Biochemist: The target is a putative exodeoxyribonuclease 8 PDDEXK-like domain-containing protein from Planctomycetota, possibly just one domain of it: MRIDYFSPASGGGIVDLKTCDDLTYFEADARRYGYAHQLAFYRAVLAVARGGELFPVHLIAIEKKPPFRCGVWRFHDDALASAQRENEAAIARLRECQSRDQWPSGYEEARVFDFI

The starting design is a 73-residue minibinder: SKLADKAIKEIAKMLAKMFKAGGGSLDISLVLEALSKVRKILNKAYAKGPDADEDEVVREVEAVGNEYVEKAQ

The two are predicted to dock like this:
């Protein structure tokens, strides 16, 4: 179960509290599950509700079993800004697909693996 | 484990209060200290196995939370 936590009063911030099985892999898990994009979305929504203020964002993880390691991360403002722009682009593309009734996947042509 | 889930709820309450007490900023050093104490409580409780008193664990974690909210003021 994921627990999201917000404290907007008194100049607050966004804290997202997670459990994990192994803290060693938590940063990879965070990238895989898109926590930056999710939290950037929450931050943008809160900013609209709070007159434009962009709150700092922290992510805290606690292991569910011994040794119960804990980690705390602060998201860099640039990372959140980048994620927000990607979110906005995705929303804009969705609206364009709806307005044109066209839903291209981006895989309409054959592709080439060109990596080592 | 249910112990970790219960502790996490208390930690969330602590963090909210620490934000308010700290004027909208979170002192990461204090958070790490609090989490270290919570970790010790959880390891002790886990060693007792299924007979661990979950209500006592919650009270102990809550007490850590209260301590660190005071420190954040």
């Amino acid at each position: 179960m994921r627990i999201d936590y917000f404290s907007p009063a008194s100049g607050g911030g966004i804290v997202d509290l997670k459990t994990c099985d192994d803290l060693t892999y938590f940063e990879a898990d965070a990238r895989r599950y898109g926590y930056a994009h999710q939290l950037a979305f929450y931050r943008a929504v809160l900013a609209v509700a709070r007159g434009g203020e962009l709150f700092p964002v922290h992510l805290i993880a606690i292991e569910k079993k011994p040794p119960f390691r804990c980690g705390v991360w602060r998201f860099h403002d640039d990372a959140l800004a980048s994620a927000q722009r990607e979110n906005e682009a995705a929303i804009a593309r969705l609206r364009e697909c709806q307005s044109r009734d066209q839903w291209p996947s981006g895989y309409e042509e054959a592709r080439v693996f060109d990596f080592i | 484990s249910k112990l970790a889930d219960k502790a996490i709820k208390e930690i969330a309450k602590m963090l909210a209060k620490m934000f308010k007490a700290g004027g909208g900023s979170l002192d990461i050093s204090l958070v790490l200290e609090a989490l270290s104490k919570v970790r010790k409580i959880l390891n002790k409780a886990y060693a007792k196995g299924p007979d661990a008193d979950e209500d006592e664990v919650v009270r102990e974690v809550e007490a850590v939370g209260n301590e660190y909210v005071e420190k954040a003021q």

How does it sit?

Structural biologist: Two helices cover a largely nonpolar patch of strands and an adjoining loop. In helix 1, binder I8, I11, L15 and F19 lie across target V15, L17, I60 and I62. In helix 2, binder I28, L32 and L35 rest on target C70 and V72, while R39, L42, N43 and Y46 meet the target loop around P67 and F68. All the structures and outcomes here are computed, not measured.

Biochemist: With that as the reference, what does A4I do?

Structural biologist: Predicted binding is improved. Alanine, early in helix 1, touches only target K64; isoleucine also reaches F68, plausibly burying more of that ring. This design becomes the reference.

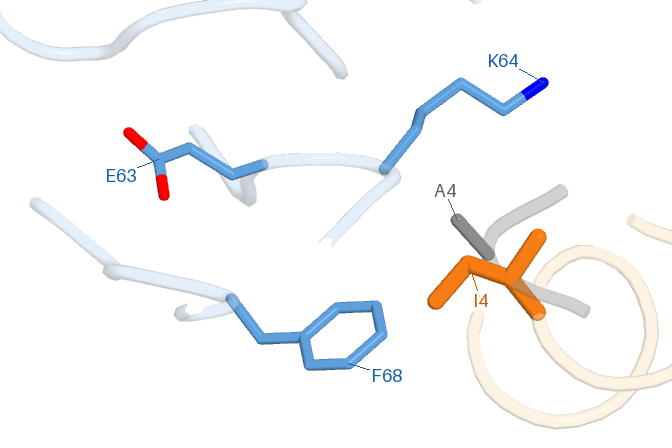
A4I beside target E63, K64 and F68, with the old side chain gray, the new one orange and target residues blue. Here and below, any dashes link polar atoms that lie close in one sampled model; the text follows the consensus of the predictions, so the two can differ.

Biochemist: What about I11V/R39S?

Structural biologist: It comes out ahead in the prediction, and both edits are kept. Valine still meets target I62. Serine gives up arginine's packing against target F68 and R69, but hydrogen-bonds to the backbone of both P67 and F68, where arginine bonds only to P67. A small polar group may suit this loop, though either edit could be responsible.

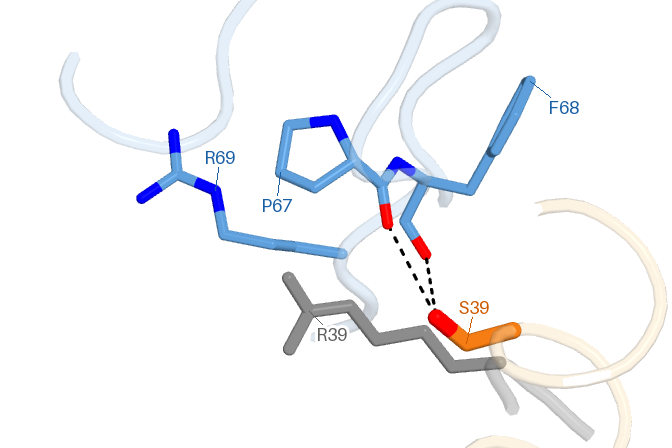
R39S with target P67, F68 and R69.

Biochemist: And F19L/Y46M?

Structural biologist: Predicted binding is essentially unchanged, so the reference stays. Leucine keeps target S7 and trades G12 for A9 and V15, while methionine covers target P66 and F68 as tyrosine does. Neither position seems to require a ring. A backbone hydrogen bond between binder G24 and target G12 disappears without evident net cost.

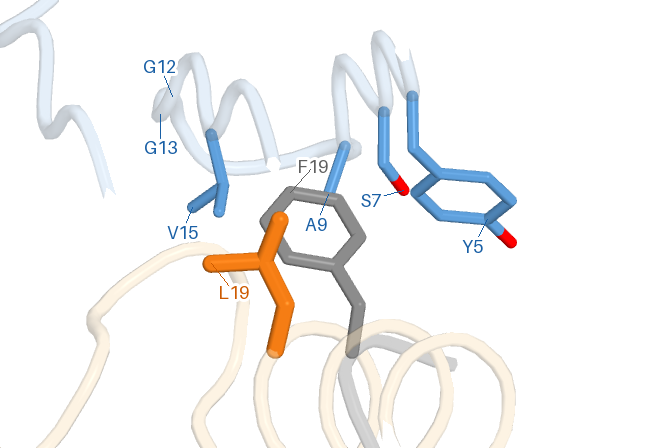
F19L with target S7, A9, G12 and V15.

Biochemist: How does E60Q fare?

Structural biologist: It is about level in the prediction and is not kept. Neither side chain makes steady target contact from helix 3, so that charge appears to matter little.

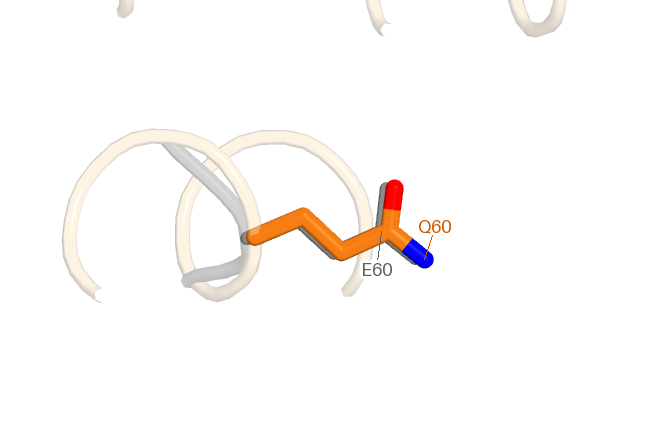
E60Q, with no target residue close enough to be drawn.

Biochemist: What happens with L35W/N43I?

Structural biologist: The pair is predicted to bind worse. Tryptophan extends leucine's contact with target C70 to I62 and F68, and bonds to the F68 backbone. But isoleucine cannot form asparagine's side-chain hydrogen bond to the target P67 backbone. The binder also shifts, pulling its L15 off target I60 and its I28 off H58. The added bulk, the missing bond or both may be the cause.

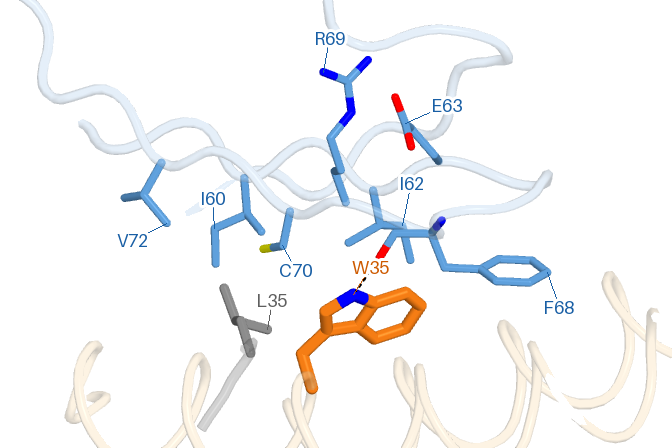
L35W with target I62, F68 and C70.

Biochemist: And A16Q?

Structural biologist: It makes no real difference to predicted binding. Alanine has no steady partner in the reference, and glutamine reaches target I3, apparently to little effect. The reference stands.

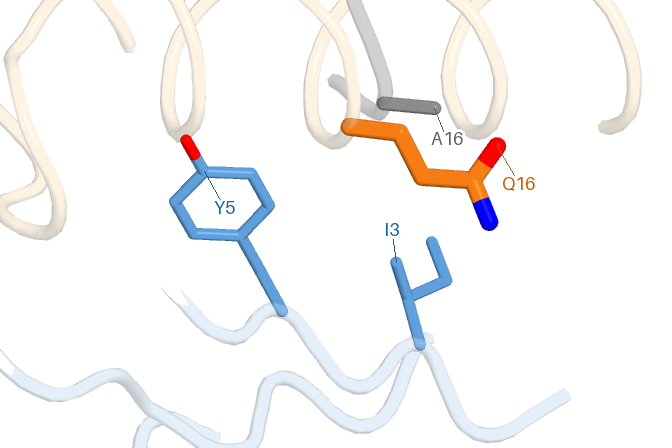
A16Q with target I3 and Y5.

Biochemist: Where does I28V/Y46R land?

Structural biologist: Far behind in the prediction. The shorter valine only grazes target H58 and V72, which isoleucine sits against. Arginine keeps target P66 but loses F68, and a charged side chain may be a poor cover for that ring. This design cannot separate the two effects.

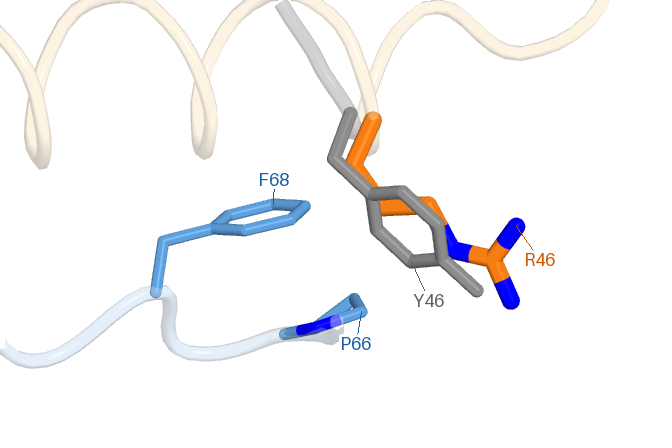
Y46R with target P66 and F68.

Biochemist: What about A16W/N43G?

Structural biologist: Predicted binding is sharply reduced. Tryptophan finds target F6, but glycine loses asparagine's bond and packing with target P67, and only brushes F68. Glycine also tends to destabilize helices, so helix 2 may suffer, although the tryptophan could contribute too.

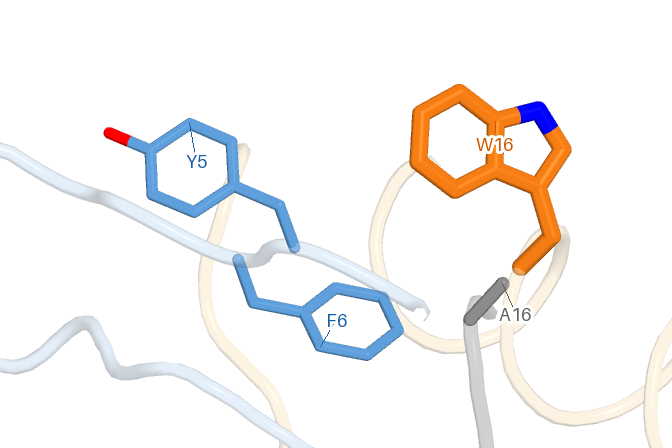
A16W with target Y5 and F6.

Biochemist: And L42T/N43H?

Structural biologist: That design is predicted to bind much worse. Threonine still meets target F68, with less nonpolar surface than leucine. Histidine hardly reaches target P67, and the bonds to that backbone from binder positions 43 and 39 both vanish. Together the edits seem to loosen the hold on the loop.

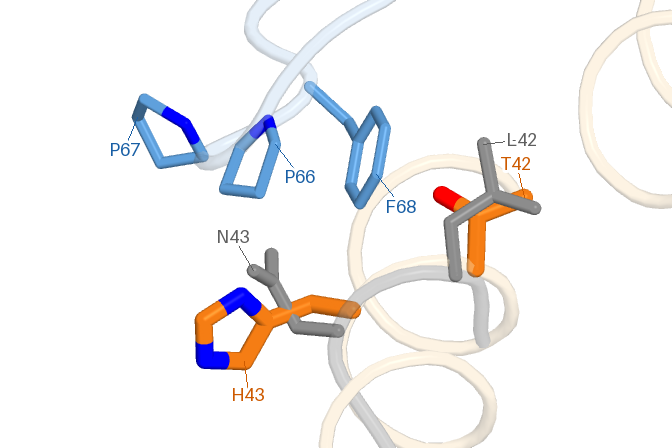
L42T/N43H with target P66, P67 and F68.

Biochemist: What does L42Y do alone?

Structural biologist: It falls far behind in the prediction. Tyrosine lies against target F68 just as leucine does. The bond from binder G24 to target G12 goes, but F19L/Y46M tolerates that, so the contacts don't explain the drop. Perhaps the space fits leucine closely.

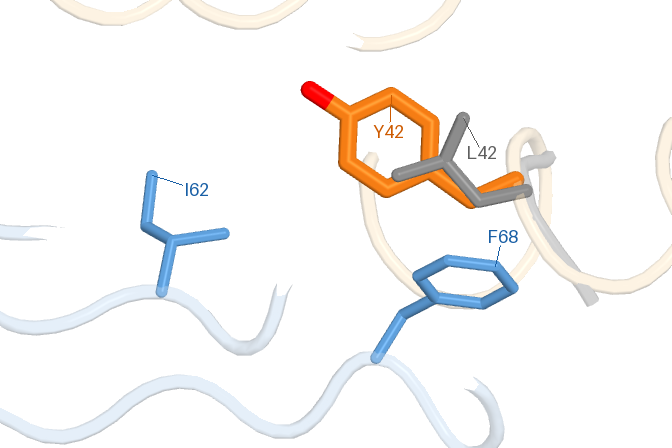
L42Y with target I62 and F68.

Biochemist: How about L15K/L32I?

Structural biologist: Predicted binding is greatly reduced. Isoleucine preserves the contact with target V72. Lysine leaves leucine's partners, target L17 and I60, to lie against V15 and hydrogen-bond with S7 and the V15 backbone. Those bonds may not repay putting a charge on a greasy patch, though the edit at 32 could share the cost.

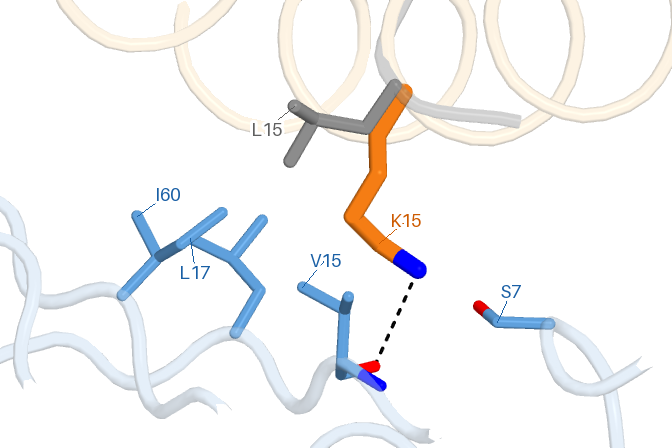
L15K with target S7, V15, L17 and I60.

Biochemist: And I8L?

Structural biologist: It is predicted to bind worse. Both side chains touch target T19, but leucine exchanges K64 for I62. The two are isomers, so shape probably matters, with isoleucine's branch near the backbone fitting better.

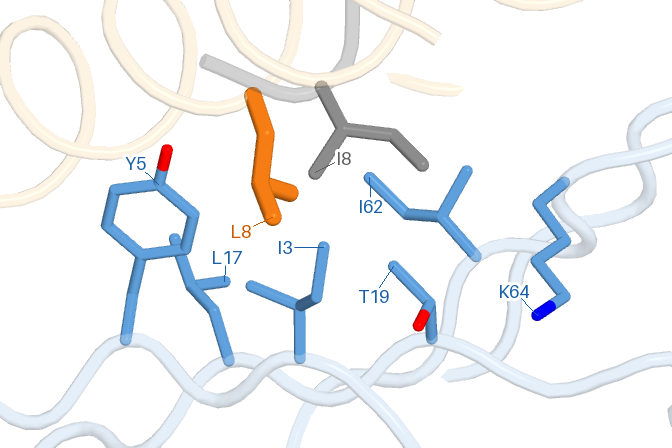
I8L with target T19, I62 and K64.

Biochemist: What comes of A12L/N43L?

Structural biologist: The pair comes out far behind in the prediction. Alanine 12 skims target L17, whereas leucine settles against it and I3, and binder I8 loses target T19. Leucine 43 still touches target P67 but has no polar group to bond with it. Crowding along helix 1 and the lost bond are both plausible causes.

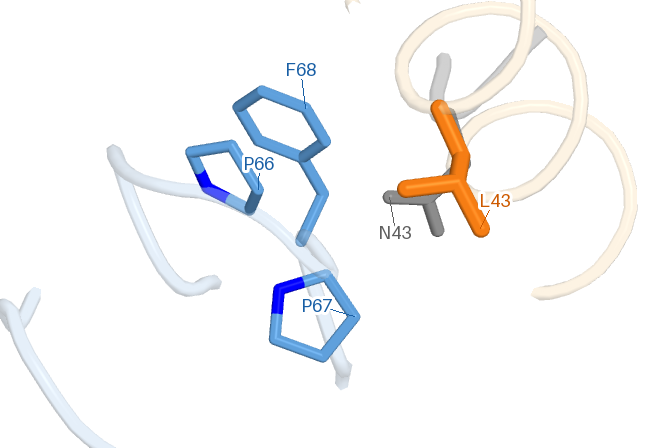
N43L with target P66, P67 and F68.

Biochemist: And D5L/F19T?

Structural biologist: Predicted binding is reduced by a wide margin. Position 5 has no steady target contact before or after. Phenylalanine 19 rests on target S7 and G12, while threonine scarcely reaches S7 and A9. That suggests 19 needs a sizeable nonpolar side chain, though a cost from D5L cannot be excluded.

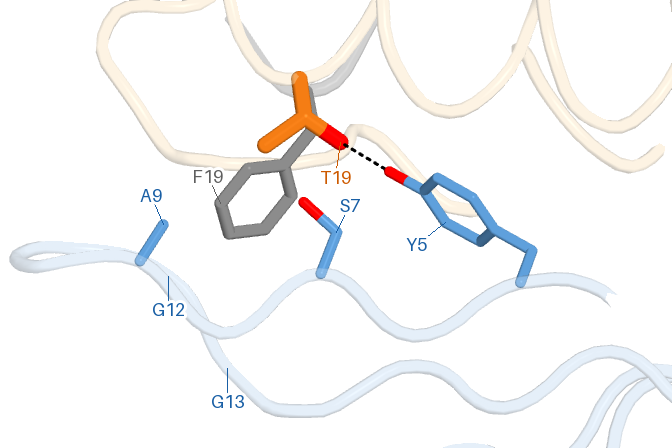
F19T with target S7, A9 and G12.

Biochemist: How does A16I/Y46I compare?

Structural biologist: It is predicted to bind far worse. Isoleucine 16 gains target I3, isoleucine 46 retains target P66 and F68, and helix 1 makes extra contacts near the target's N-terminus. Binder G24 again loses its bond to target G12, but the contacts offer no clear explanation.

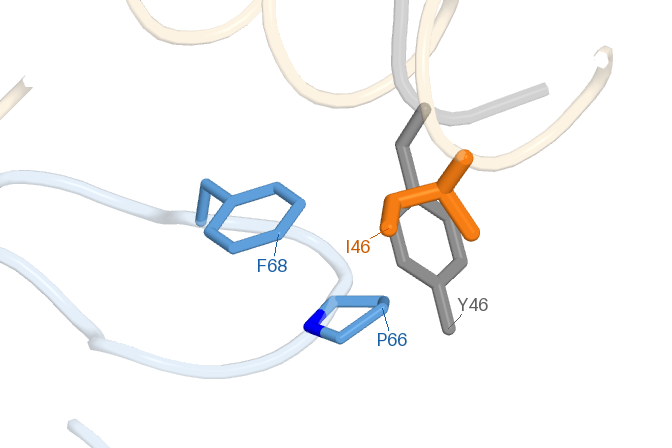
Y46I with target P66 and F68.

Biochemist: What about L15R/G24F?

Structural biologist: It ends up far behind in the prediction, in a shifted pose. Arginine keeps target L17 but loses I60. Phenylalanine, in the binder's loop, gives up glycine's backbone bond to target G12 and finds no steady partner. As with lysine, charge at 15 is a suspect, but it is not isolated.

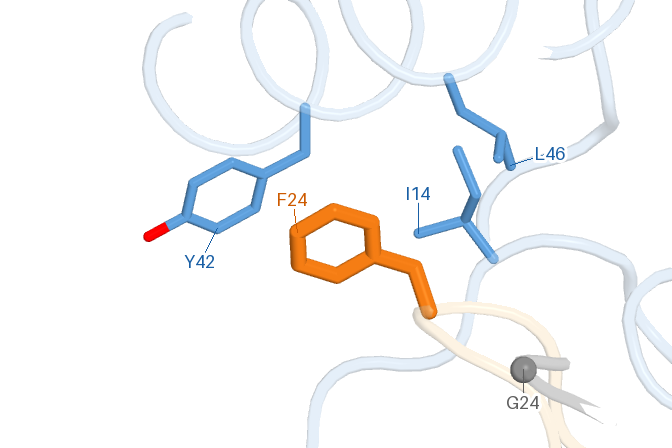
G24F, with the old binder laid onto the new pose, near target I14, Y42 and L46.

Biochemist: And L32F?

Structural biologist: Predicted binding is reduced. Phenylalanine meets target V72 as leucine does, but the binder moves, its L26 leaving target V15 and its G24 losing the bond to G12. The ring may be too bulky to let the helix lie as before.

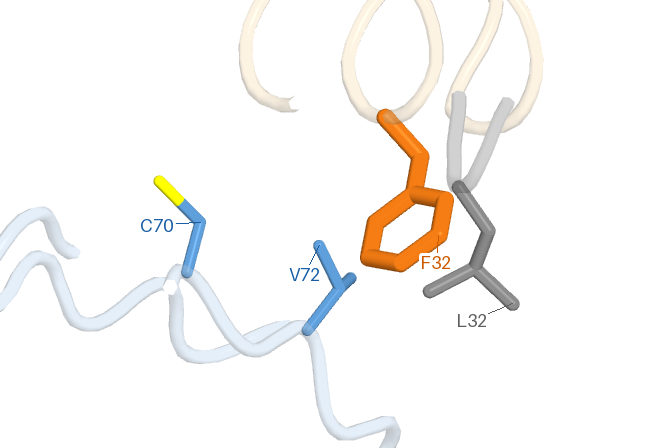
L32F with target C70 and V72.

Biochemist: What does L15I/I28V do?

Structural biologist: It is predicted to bind better and becomes the reference. Isoleucine 15 holds target I60 and swaps L17 for I3, while valine 28 keeps V72 and releases H58. Binder F19 gains target Y5 and V15, and binder K20 also reaches Y5, so helix 1 may seat better. Neither edit is isolated, but I28V is evidently tolerable here, which points suspicion at the arginine in I28V/Y46R.

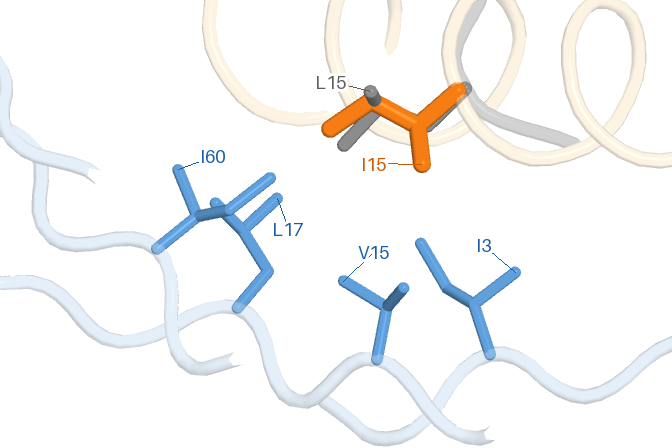
L15I with target I3, V15, L17 and I60.

Biochemist: And G24L/L35M?

Structural biologist: Predicted binding is about the same, so neither edit is kept. Leucine rests on target G12 and P56, where glycine makes only glancing contacts around G12. Methionine adds target I60 and I62 to C70. Meanwhile binder V11 loses target I62 and binder L26 loses H58, so gains and losses may cancel.

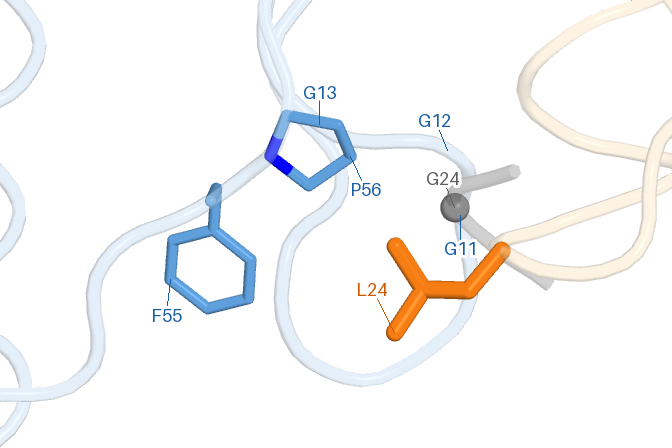
G24L, with the old binder laid onto the new pose, near target G12 and P56.

Biochemist: Which design is best overall?

Structural biologist: The one carrying A4I/I11V/L15I/I28V/R39S. It is predicted to bind far better than the start, with a confidently modelled interface: SKLIDKAIKEVAKMIAKMFKAGGGSLDVSLVLEALSKVSKILNKAYAKGPDADEDEVVREVEAVGNEYVEKAQ

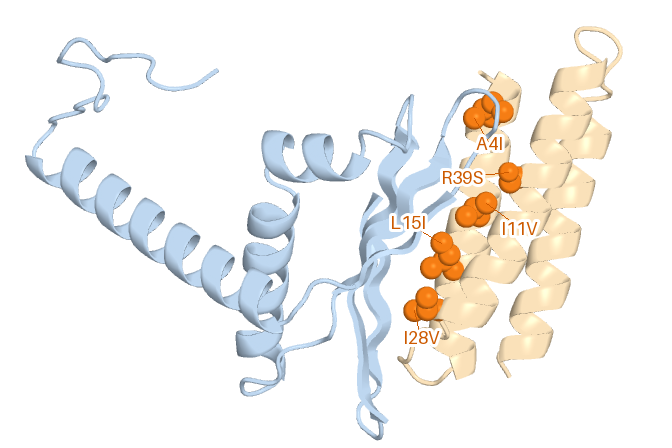
The whole final complex, with the target pale blue, the binder pale orange and side chains that differ from the start as orange spheres.

Biochemist: So what does this target want from a binder?

Structural biologist: The predictions favor moderately sized aliphatic side chains over its strands: binder I8 on target T19, V11 on I62, I15 on I3 and I60, V28 and L32 on V72, and L35 on C70. Position 19 seems to need a substantial nonpolar group, with phenylalanine spanning target Y5, G13 and V15 in the best design.

At the target's loop, they favor surrounding F68 with binder I4, L42 and Y46, while the small polar S39 and N43 hydrogen-bond to the backbone. Every design replacing N43 comes out behind in the prediction, though each carries a second edit.

They disfavor leucine at binder position 8 and aromatic rings at 32 and 42. Less certainly, because the edits come paired, they also disfavor positive charge at 15 or 46, threonine at 19 and tryptophan at 35. Extra contacts alone do not reliably improve predicted binding; a close fit that preserves the bonds to the target's loop appears to count for more.